Side-chain changes at the interface of an antibody Fv with HPr

The target is HPr from Mycoplasmatota, a small phosphocarrier protein of the bacterial sugar phosphotransferase system. Its sequence is: MVTFSGTVIDKLGFHARPASKVAKLAAEFKSEVKIFTGEKSGNAKSIMNIMALGIKSGADFRFEITGEDENEAAKAIKDLIIAEKLILE

The starting binder is an antibody Fv: VH: QVQLVQSGAEVKKPGSSVKVSCKASGYTFTDLDLSWVRQAPGQGLEYLGIINLDQGNTNYNEKFKGRVTITADKSTSTAYMELSSLRSEDTAVYYCARINSSSGGGYYYLDVWGQGTMVTVSS VL: DVVMTQSPLSLPVTLGQPASISCRSSQSFLDKYDLQLFYWFQQRPGQSPRRLIYKVSKRDSGVPDRFSGSGSGTDFTLKISRVEAEDVGVYYCMQSLDVIGTFGQGTKLEIK

Modelled complex:
Amino acid sequence: MVTFSGTVIDKLGFHARPASKVAKLAAEFKSEVKIFTGEKSGNAKSIMNIMALGIKSGADFRFEITGEDENEAAKAIKDLIIAEKLILE
Amino acid sequence: QVQLVQSGAEVKKPGSSVKVSCKASGYTFTDLDLSWVRQAPGQGLEYLGIINLDQGNTNYNEKFKGRVTITADKSTSTAYMELSSLRSEDTAVYYCARINSSSGGGYYYLDVWGQGTMVTVSS
Amino acid sequence: DVVMTQSPLSLPVTLGQPASISCRSSQSFLDKYDLQLFYWFQQRPGQSPRRLIYKVSKRDSGVPDRFSGSGSGTDFTLKISRVEAEDVGVYYCMQSLDVIGTFGQGTKLEIK
């Protein structure tokens, strides 16, 4: 299992466009991908599940990635989240 | 074989509501997201909304200003689209279509379509 | 909203000749992750739409190799190397850069 965390700096939060890209990228990997905010969690391969978490600007989140391609998935998703300016490096 | 089978054609008066059903078979209903798309006669395609069938979360096209509601019944593997406050310009064929997402296969829109449901709105 | 603009809207073609359909997006597909979000659909007369190409250039199962897709940035193209009678119909591009996708206006392909 690989994990990484971040705090959202985007003024709109973890909003629809970056959520869409994360879900679509995560679905390319065989690993399970879960996203957490506080006690809430969702399947990060589903745009609707990410949106339901309501991760606002300044909120913390955590990914948990488990599977044969977990390292590749974690790197790809983290790079995307940075490129979308959801978090700082 | 994967199938999406929709309810039959409907004729409605302006101001009323319509509820179209879409029954899925050949796969596990809650594994994939489902969408609704419409096509007015002689016109192009227009996206209505998406539902996650596991959690029931939805996202809608803002054009419909809260007139569209998408729901599902897991026990019957059936999704529903309800459009309220009908107008003549809502006359269209309404399609359900699924979003393919398999482990390592990607998340790609609208791989399998229902046969369509004609909704006619006239006085 | 992302606007998808197709050209031409009507495309009469002689059987056996090539055909080309353009789609332009109001927003640029900036990277490889964006390109996964572009599609072509075919709707034959009297039928439901059928997904033809996803990920810009990937053909769906059962789609003949005479169909090819390409593009990047704002400009995308569907090509048919040799038009057959069964290719008659309307072709739509679509983006899913947003959660709710948007379609082009459609290109009606006819045999002249």
């Amino acid at each position: 299992m690989v994990t990484f965390s971040g705090t959202v700096i985007d003024k709109l939060g973890f909003h629809a466009r970056p959520a869409s890209k994360v879900a679509k990228l995560a679905a390319e990997f065989k690993s399970e991908v879960k996203i957490f905010t506080g006690e809430k969690s969702g399947n990060a391969k589903s745009i609707m599940n990410i949106m339901a978490l309501g991760i606002k600007s300044g909120a913390d989140f955590r990914f948990e990635i488990t599977g044969e391609d977990e390292n590749e998935a974690a790197k790809a998703i983290k790079d995307l989240i940075i490129a979308e300016k959801l978090i700082l490096e | 074989q994967v199938q999406l089978v929709q309810s039959g054609a409907e004729v409605k008066k302006p101001g009323s509501s319509v509820k179209v059903s879409c029954k899925a078979s050949g796969y596990t209903f809650t594994d994939l997201d489902l969408s609704w798309v419409r096509q007015a006669p002689g016109q192009g395609l227009e996206y209505l909304g998406i539902i996650n069938l596991d959690q029931g979360n939805t996202n809608y096209n803002e054009k419909f200003k809260g007139r569209v509601t998408i729901t599902a019944d897991k026990s019957t593997s059936t999704a529903y689209m309800e459009l309220s406050s009908l107008r003549s310009e809502d006359t269209a064929v309404y399609y359900c279509a699924r979003i393919n997402s398999s482990s390592g296969g990607g998340y790609y829109y609208l791989d399998v379509w229902g046969q369509g449901t004609m909704v006619t709105v006239s006085s | 909203d992302v606007v998808m603009t197709q050209s031409p809207l009507s495309l009469p073609v002689t059987l056996g000749q090539p055909a080309s359909i353009s789609c332009r997006s109001s927003q640029s597909f900036l990277d490889k992750y964006d390109l996964q979000l572009f599609y072509w659909f075919q709707q034959r007369p009297g039928q439901s739409p059928r997904r033809l190409i996803y990920k810009v250039s990937k053909r769906d199962s059962g789609v003949p190799d005479r169909f090819s897709g390409s593009g990047s940035g704002t400009d995308f193209t569907l090509k048919i190397s040799r038009v057959e009678a069964e290719d008659v119909g309307v072709y739509y591009c679509m983006q899913s850069l947003d959660v709710i996708g948007t379609f082009g206006q459609g290109t009606k392909l006819e045999i002249k």

The site is largely helical, with nonpolar residues such as Leu25, Ile47 and Met48 among the charged Arg17, Lys21, Lys24 and Glu28. Numbering is sequential along each chain, and residues without a heavy-chain or light-chain label belong to HPr. All structures and effects on binding are a model's predictions, presumably reasonable but not measured. Each design is made from, and compared with, the best so far, called the template.

1. Heavy-chain N52Q alters a CDR-H2 asparagine that hydrogen-bonds to Ser46 and rests on Met48, while heavy-chain Y108S removes a CDR-H3 tyrosine that lies against Glu28 and hydrogen-bonds to it. The design is far inferior by the score. No reliable pose emerges, so contacts cannot explain the loss.

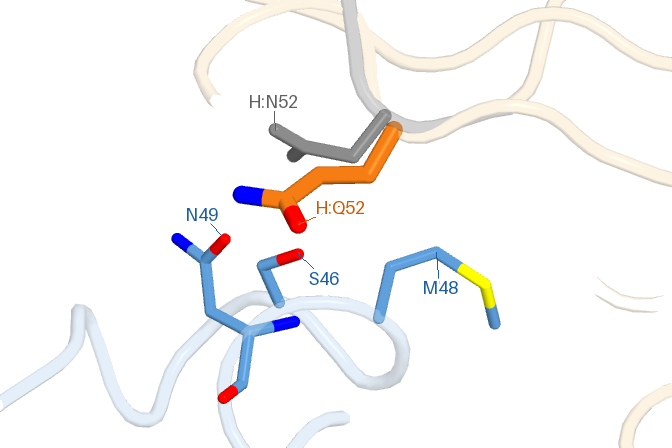
Heavy-chain N52Q on the template's pose near Ser46, Met48 and Asn49, with the old side chain gray, the new one orange and target residues blue. Dashes in these pictures mark polar contacts in a single prediction; the discussion ignores those that don't recur across predictions.

2. Heavy-chain Y108S, removing the same partner of Glu28, is now paired with heavy-chain G105D, at a CDR-H3 glycine that grazes Ala27. The pair is computed to be unfavorable. The serine finds no lasting contact, the aspartate only brushes Ala27 and Glu28, and hydrogen bonds from the binder's backbone to Phe29 and Lys24 disappear. An acid beside Glu28 may be repelled, although neither change is tested alone.

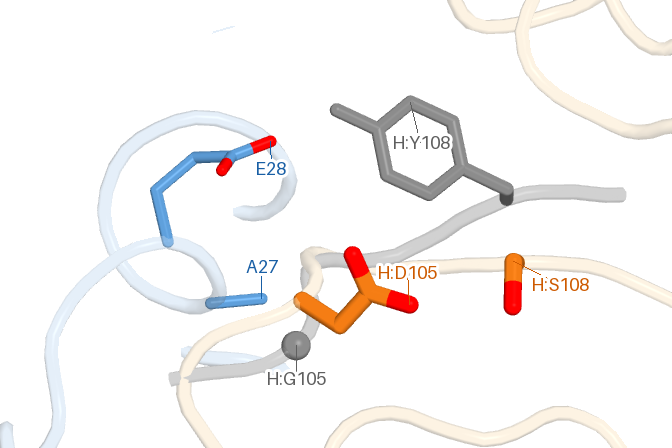
Heavy-chain G105D and Y108S beside Ala27 and Glu28.

3. Heavy-chain N52F and T58I accompany light-chain Y33V. In the template, the asparagine meets Ser46 and Met48, the threonine skims Met48, and the CDR-L1 tyrosine covers Leu25 and Leu80. By the score, the result is inferior. The Fv sits differently, with the phenylalanine on Ala52, the valine on Arg17 and the isoleucine disengaged. Disturbing both chains' footholds may be what shifts it.

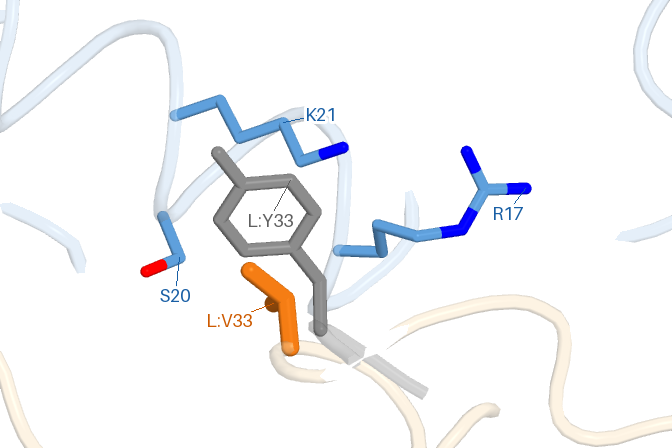
Light-chain Y33V near Arg17, Ser20 and Lys21, with the template laid onto the new pose.

4. Heavy-chain S102I replaces a CDR-H3 serine in marginal contact with Ala27, and light-chain D34R reverses a CDR-L1 charge paired with Lys21. The design is level with the template, which is retained. The isoleucine stays marginal and the arginine has no steady partner, suggesting that this salt bridge is dispensable.

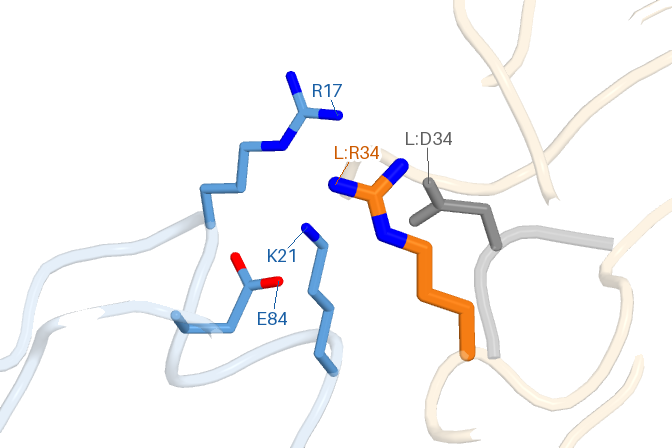
Light-chain D34R with Arg17, Lys21 and Glu84.

5. Heavy-chain N52Y puts a ring in place of the asparagine at Ser46 and Met48, and heavy-chain S103D replaces a CDR-H3 serine hydrogen-bonded to the Lys30 backbone. These changes are computed to be strongly unfavorable, and the pose is uncertain. All three designs that enlarge this asparagine fare poorly, which hints at limited room, though each carries other changes.

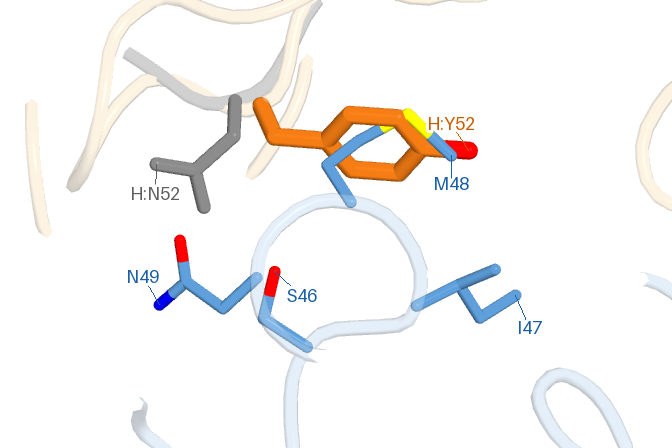
Heavy-chain N52Y on the template's pose, beside Ser46, Ile47, Met48 and Asn49.

6. Heavy-chain T58S trims the CDR-H2 threonine at the edge of Met48, while light-chain I100P replaces a CDR-L3 isoleucine with no stable target contact. The combination is far inferior by the score, and the Fv cannot be placed with confidence. Proline restricts the backbone and might distort the loop that meets Arg17 and Lys24.

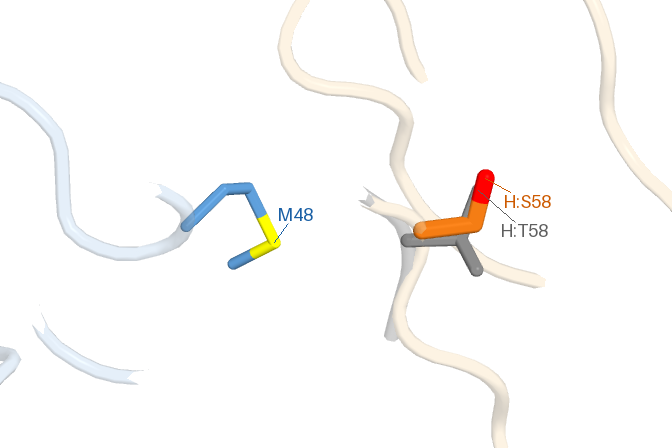
Heavy-chain T58S on the template's pose, near Met48.

7. Heavy-chain Y109V shrinks a CDR-H3 tyrosine that leans on Lys24. The change is computed to be about neutral and is not kept. The valine loses that contact and heavy-chain Tyr108 releases Glu28, but CDR-H2 gains hydrogen bonds to Asn49 and the Met48 backbone, which may compensate.

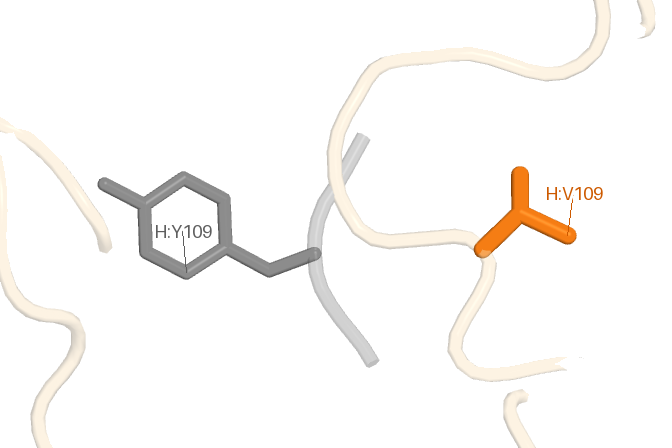
Heavy-chain Y109V, with the template laid onto the new pose.

8. Light-chain Y33K exchanges the ring lying on Leu25 and Leu80 for a flexible cation. This design is inferior by the score. The lysine scarcely reaches Leu25, and since the change stands alone, the likely lesson is that these leucines prefer a broad, largely nonpolar partner.

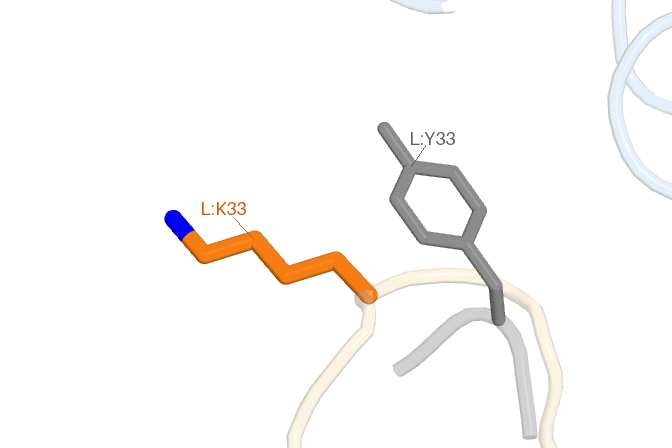
Light-chain Y33K, with the template laid onto the new pose.

9. Heavy-chain N100F, at a CDR-H3 position without steady contact, joins light-chain Q36L and S96G. The CDR-L1 glutamine grazes Lys24 and Glu28, and the CDR-L3 serine hydrogen-bonds to Lys24 through both backbone and side chain. The set is computed to be favorable and becomes the template. The leucine settles against Leu25, the glycine keeps the backbone bond, and the phenylalanine has no regular partner. The new hydrophobic pairing is a plausible cause, but credit cannot be assigned to one change.

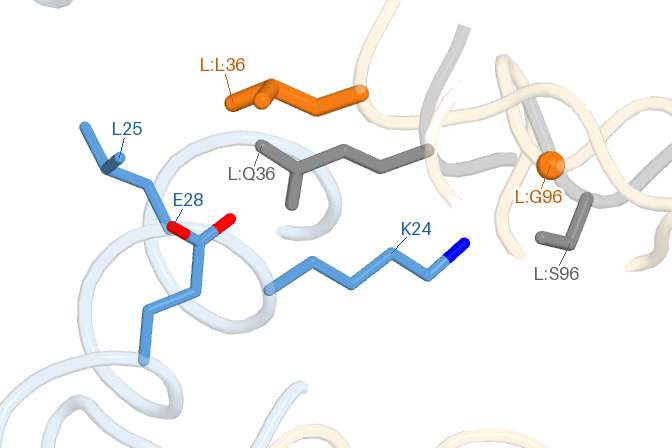
Light-chain S96G and Q36L with Lys24, Leu25 and Glu28.

10. Heavy-chain F100I replaces that phenylalanine, which lacks a settled target contact, with a branched side chain. The design proves inferior by the score. The isoleucine brushes Ala27 and Lys45, while light-chain Gln27 loses its hydrogen bond to Arg17 and light-chain Val99 leaves Ala16. The ring may therefore help indirectly, perhaps by supporting the loop's shape.

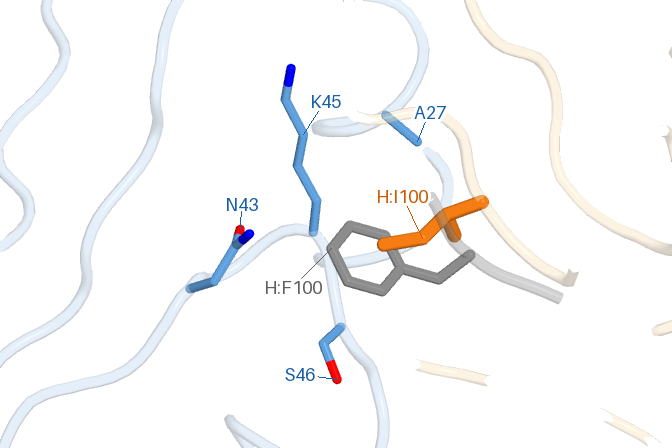
Heavy-chain F100I among Ala27, Asn43, Lys45 and Ser46.

11. Heavy-chain D33T and G104Y are combined with light-chain D34G. The heavy-chain aspartate, in CDR-H1, hydrogen-bonds to Ser46 and the Ile47 backbone and touches Met48. The glycine skims Lys30, and the light-chain aspartate pairs with Lys21 near Glu84. Together the changes are computed to be unfavorable. In an altered pose, the threonine retains only Met48 and the other new residues hold nothing steadily. The lost CDR-H1 hydrogen bonds are one possible cause.

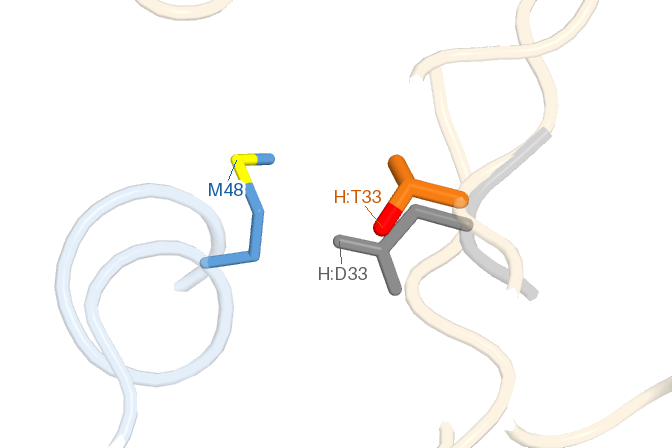
Heavy-chain D33T near Met48, with the template laid onto the new pose.

12. Heavy-chain I99E charges a CDR-H3 position with no persistent contact, and light-chain G96S restores serine where the glycine backbone bonds to Lys24. This design is superior by the score and is the new template. The glutamate forms a salt bridge with Lys24, whereas the serine merely grazes Ser20. Giving the lysine an acidic partner probably helps, though the two changes are not separated.

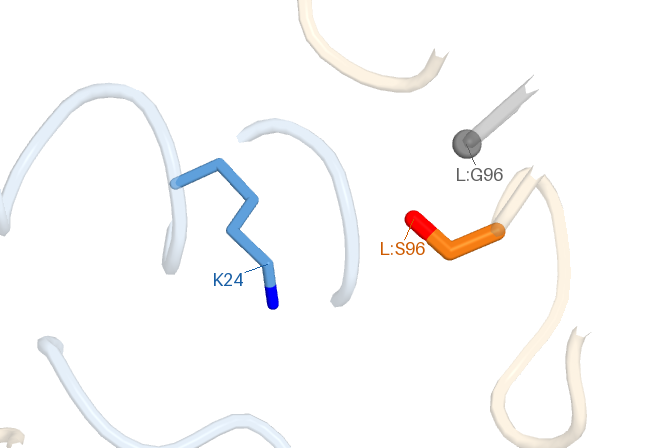
Light-chain G96S with Lys24.

13. Light-chain D31F removes a CDR-L1 aspartate that pairs with Lys21 but lies close to the like-charged Glu84. The change is computed to be unfavorable. Although the ring spreads over Asp79, Leu80 and Ala83, its position loses the Lys21 bridge, heavy-chain Glu99 loses its bridge to Lys24, and heavy-chain Asp33 its bond to Ser46. Added packing apparently does not repay these polar losses.

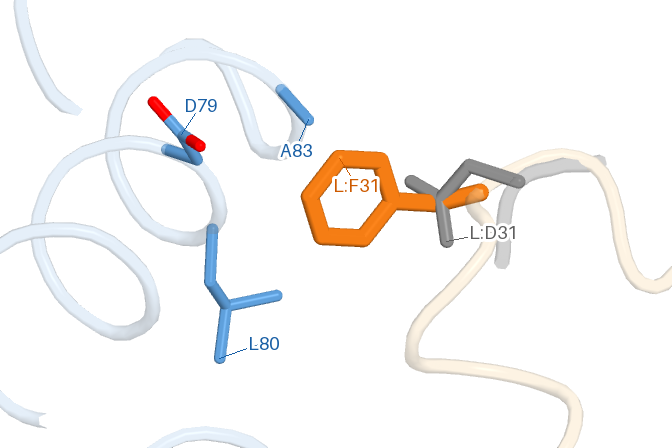
Light-chain D31F near Asp79, Leu80 and Ala83, with the template laid onto the new pose.

14. Heavy-chain N57I substitutes a nonpolar side chain for a CDR-H2 asparagine resting on Met48. By the score little changes, and the template stands. The isoleucine reaches both Met48 and Ala52, so extra hydrophobic contact here seems to offer no clear advantage.

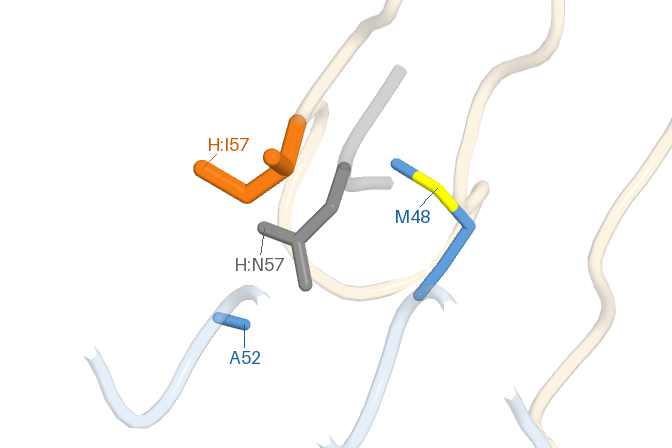
Heavy-chain N57I with Met48 and Ala52.

15. Heavy-chain F29L reduces a CDR-H1 phenylalanine that has no sustained contact with HPr. The change is computed to be favorable and is kept. The leucine is likewise unengaged, but heavy-chain Phe100 now meets Asn43, while heavy-chain Asn52 gives up hydrogen bonds to Ser46 and Asn49. The loops may have resettled, but the contacts do not clearly explain the gain.

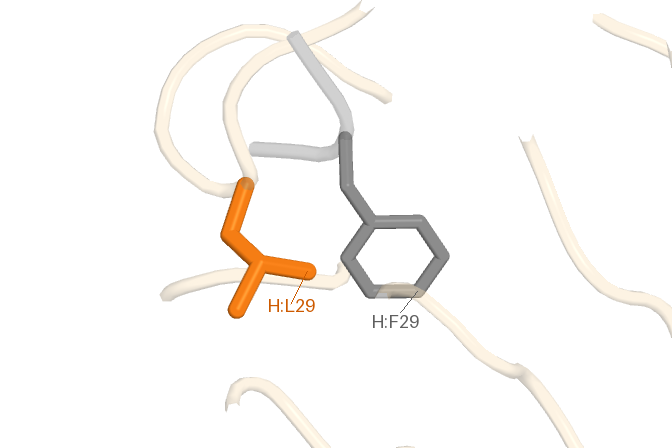
Heavy-chain F29L, with the template laid onto the new pose.

Design 15 is the best overall and is far superior to the start by the score, with a confidently predicted interface. It carries heavy-chain F29L, I99E and N100F and light-chain Q36L: VH: QVQLVQSGAEVKKPGSSVKVSCKASGYTLTDLDLSWVRQAPGQGLEYLGIINLDQGNTNYNEKFKGRVTITADKSTSTAYMELSSLRSEDTAVYYCAREFSSSGGGYYYLDVWGQGTMVTVSS VL: DVVMTQSPLSLPVTLGQPASISCRSSQSFLDKYDLLLFYWFQQRPGQSPRRLIYKVSKRDSGVPDRFSGSGSGTDFTLKISRVEAEDVGVYYCMQSLDVIGTFGQGTKLEIK

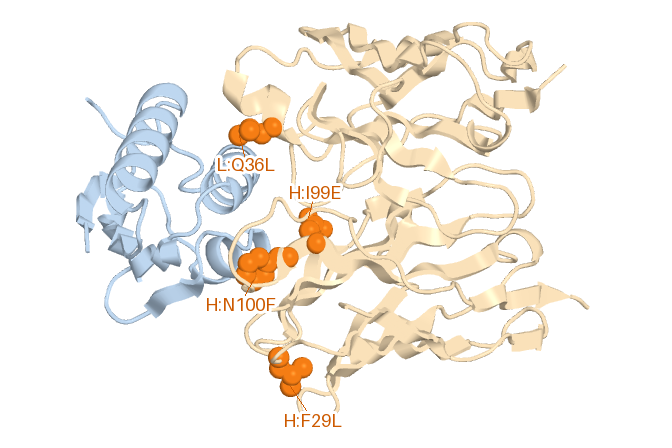
The final complex, with HPr pale blue, the Fv pale orange and side chains that differ from the start as orange spheres.

The predictions favor a binder that meets this site's charges with opposite ones and covers its nonpolar patches. Light-chain Asp31 and the more dispensable light-chain Asp34 pair with Lys21, light-chain Asp98 with Arg17, and light-chain Lys55 with Glu28. Heavy-chain Tyr107 and Tyr109 lie against Lys24. An acid at heavy-chain position 99 may also suit that lysine, although its bridge is not among the final contacts.

The patch around Leu25 and Leu80 appears to prefer an aromatic ring at light-chain position 33 and an aliphatic residue at light-chain position 36. Around Ser46 and Met48, the modelled interface relies on a hydrogen-bonding aspartate at heavy-chain position 33, packing from heavy-chain Ile50, and a ring at heavy-chain position 100.

The predictions disfavor lysine at light-chain position 33, isoleucine for the ring at heavy-chain position 100, and trading the charge of light-chain Asp31 for bulk. Less certainly, because other changes accompany them, they also argue against larger residues at heavy-chain position 52, serine at heavy-chain position 108 and proline at light-chain position 100.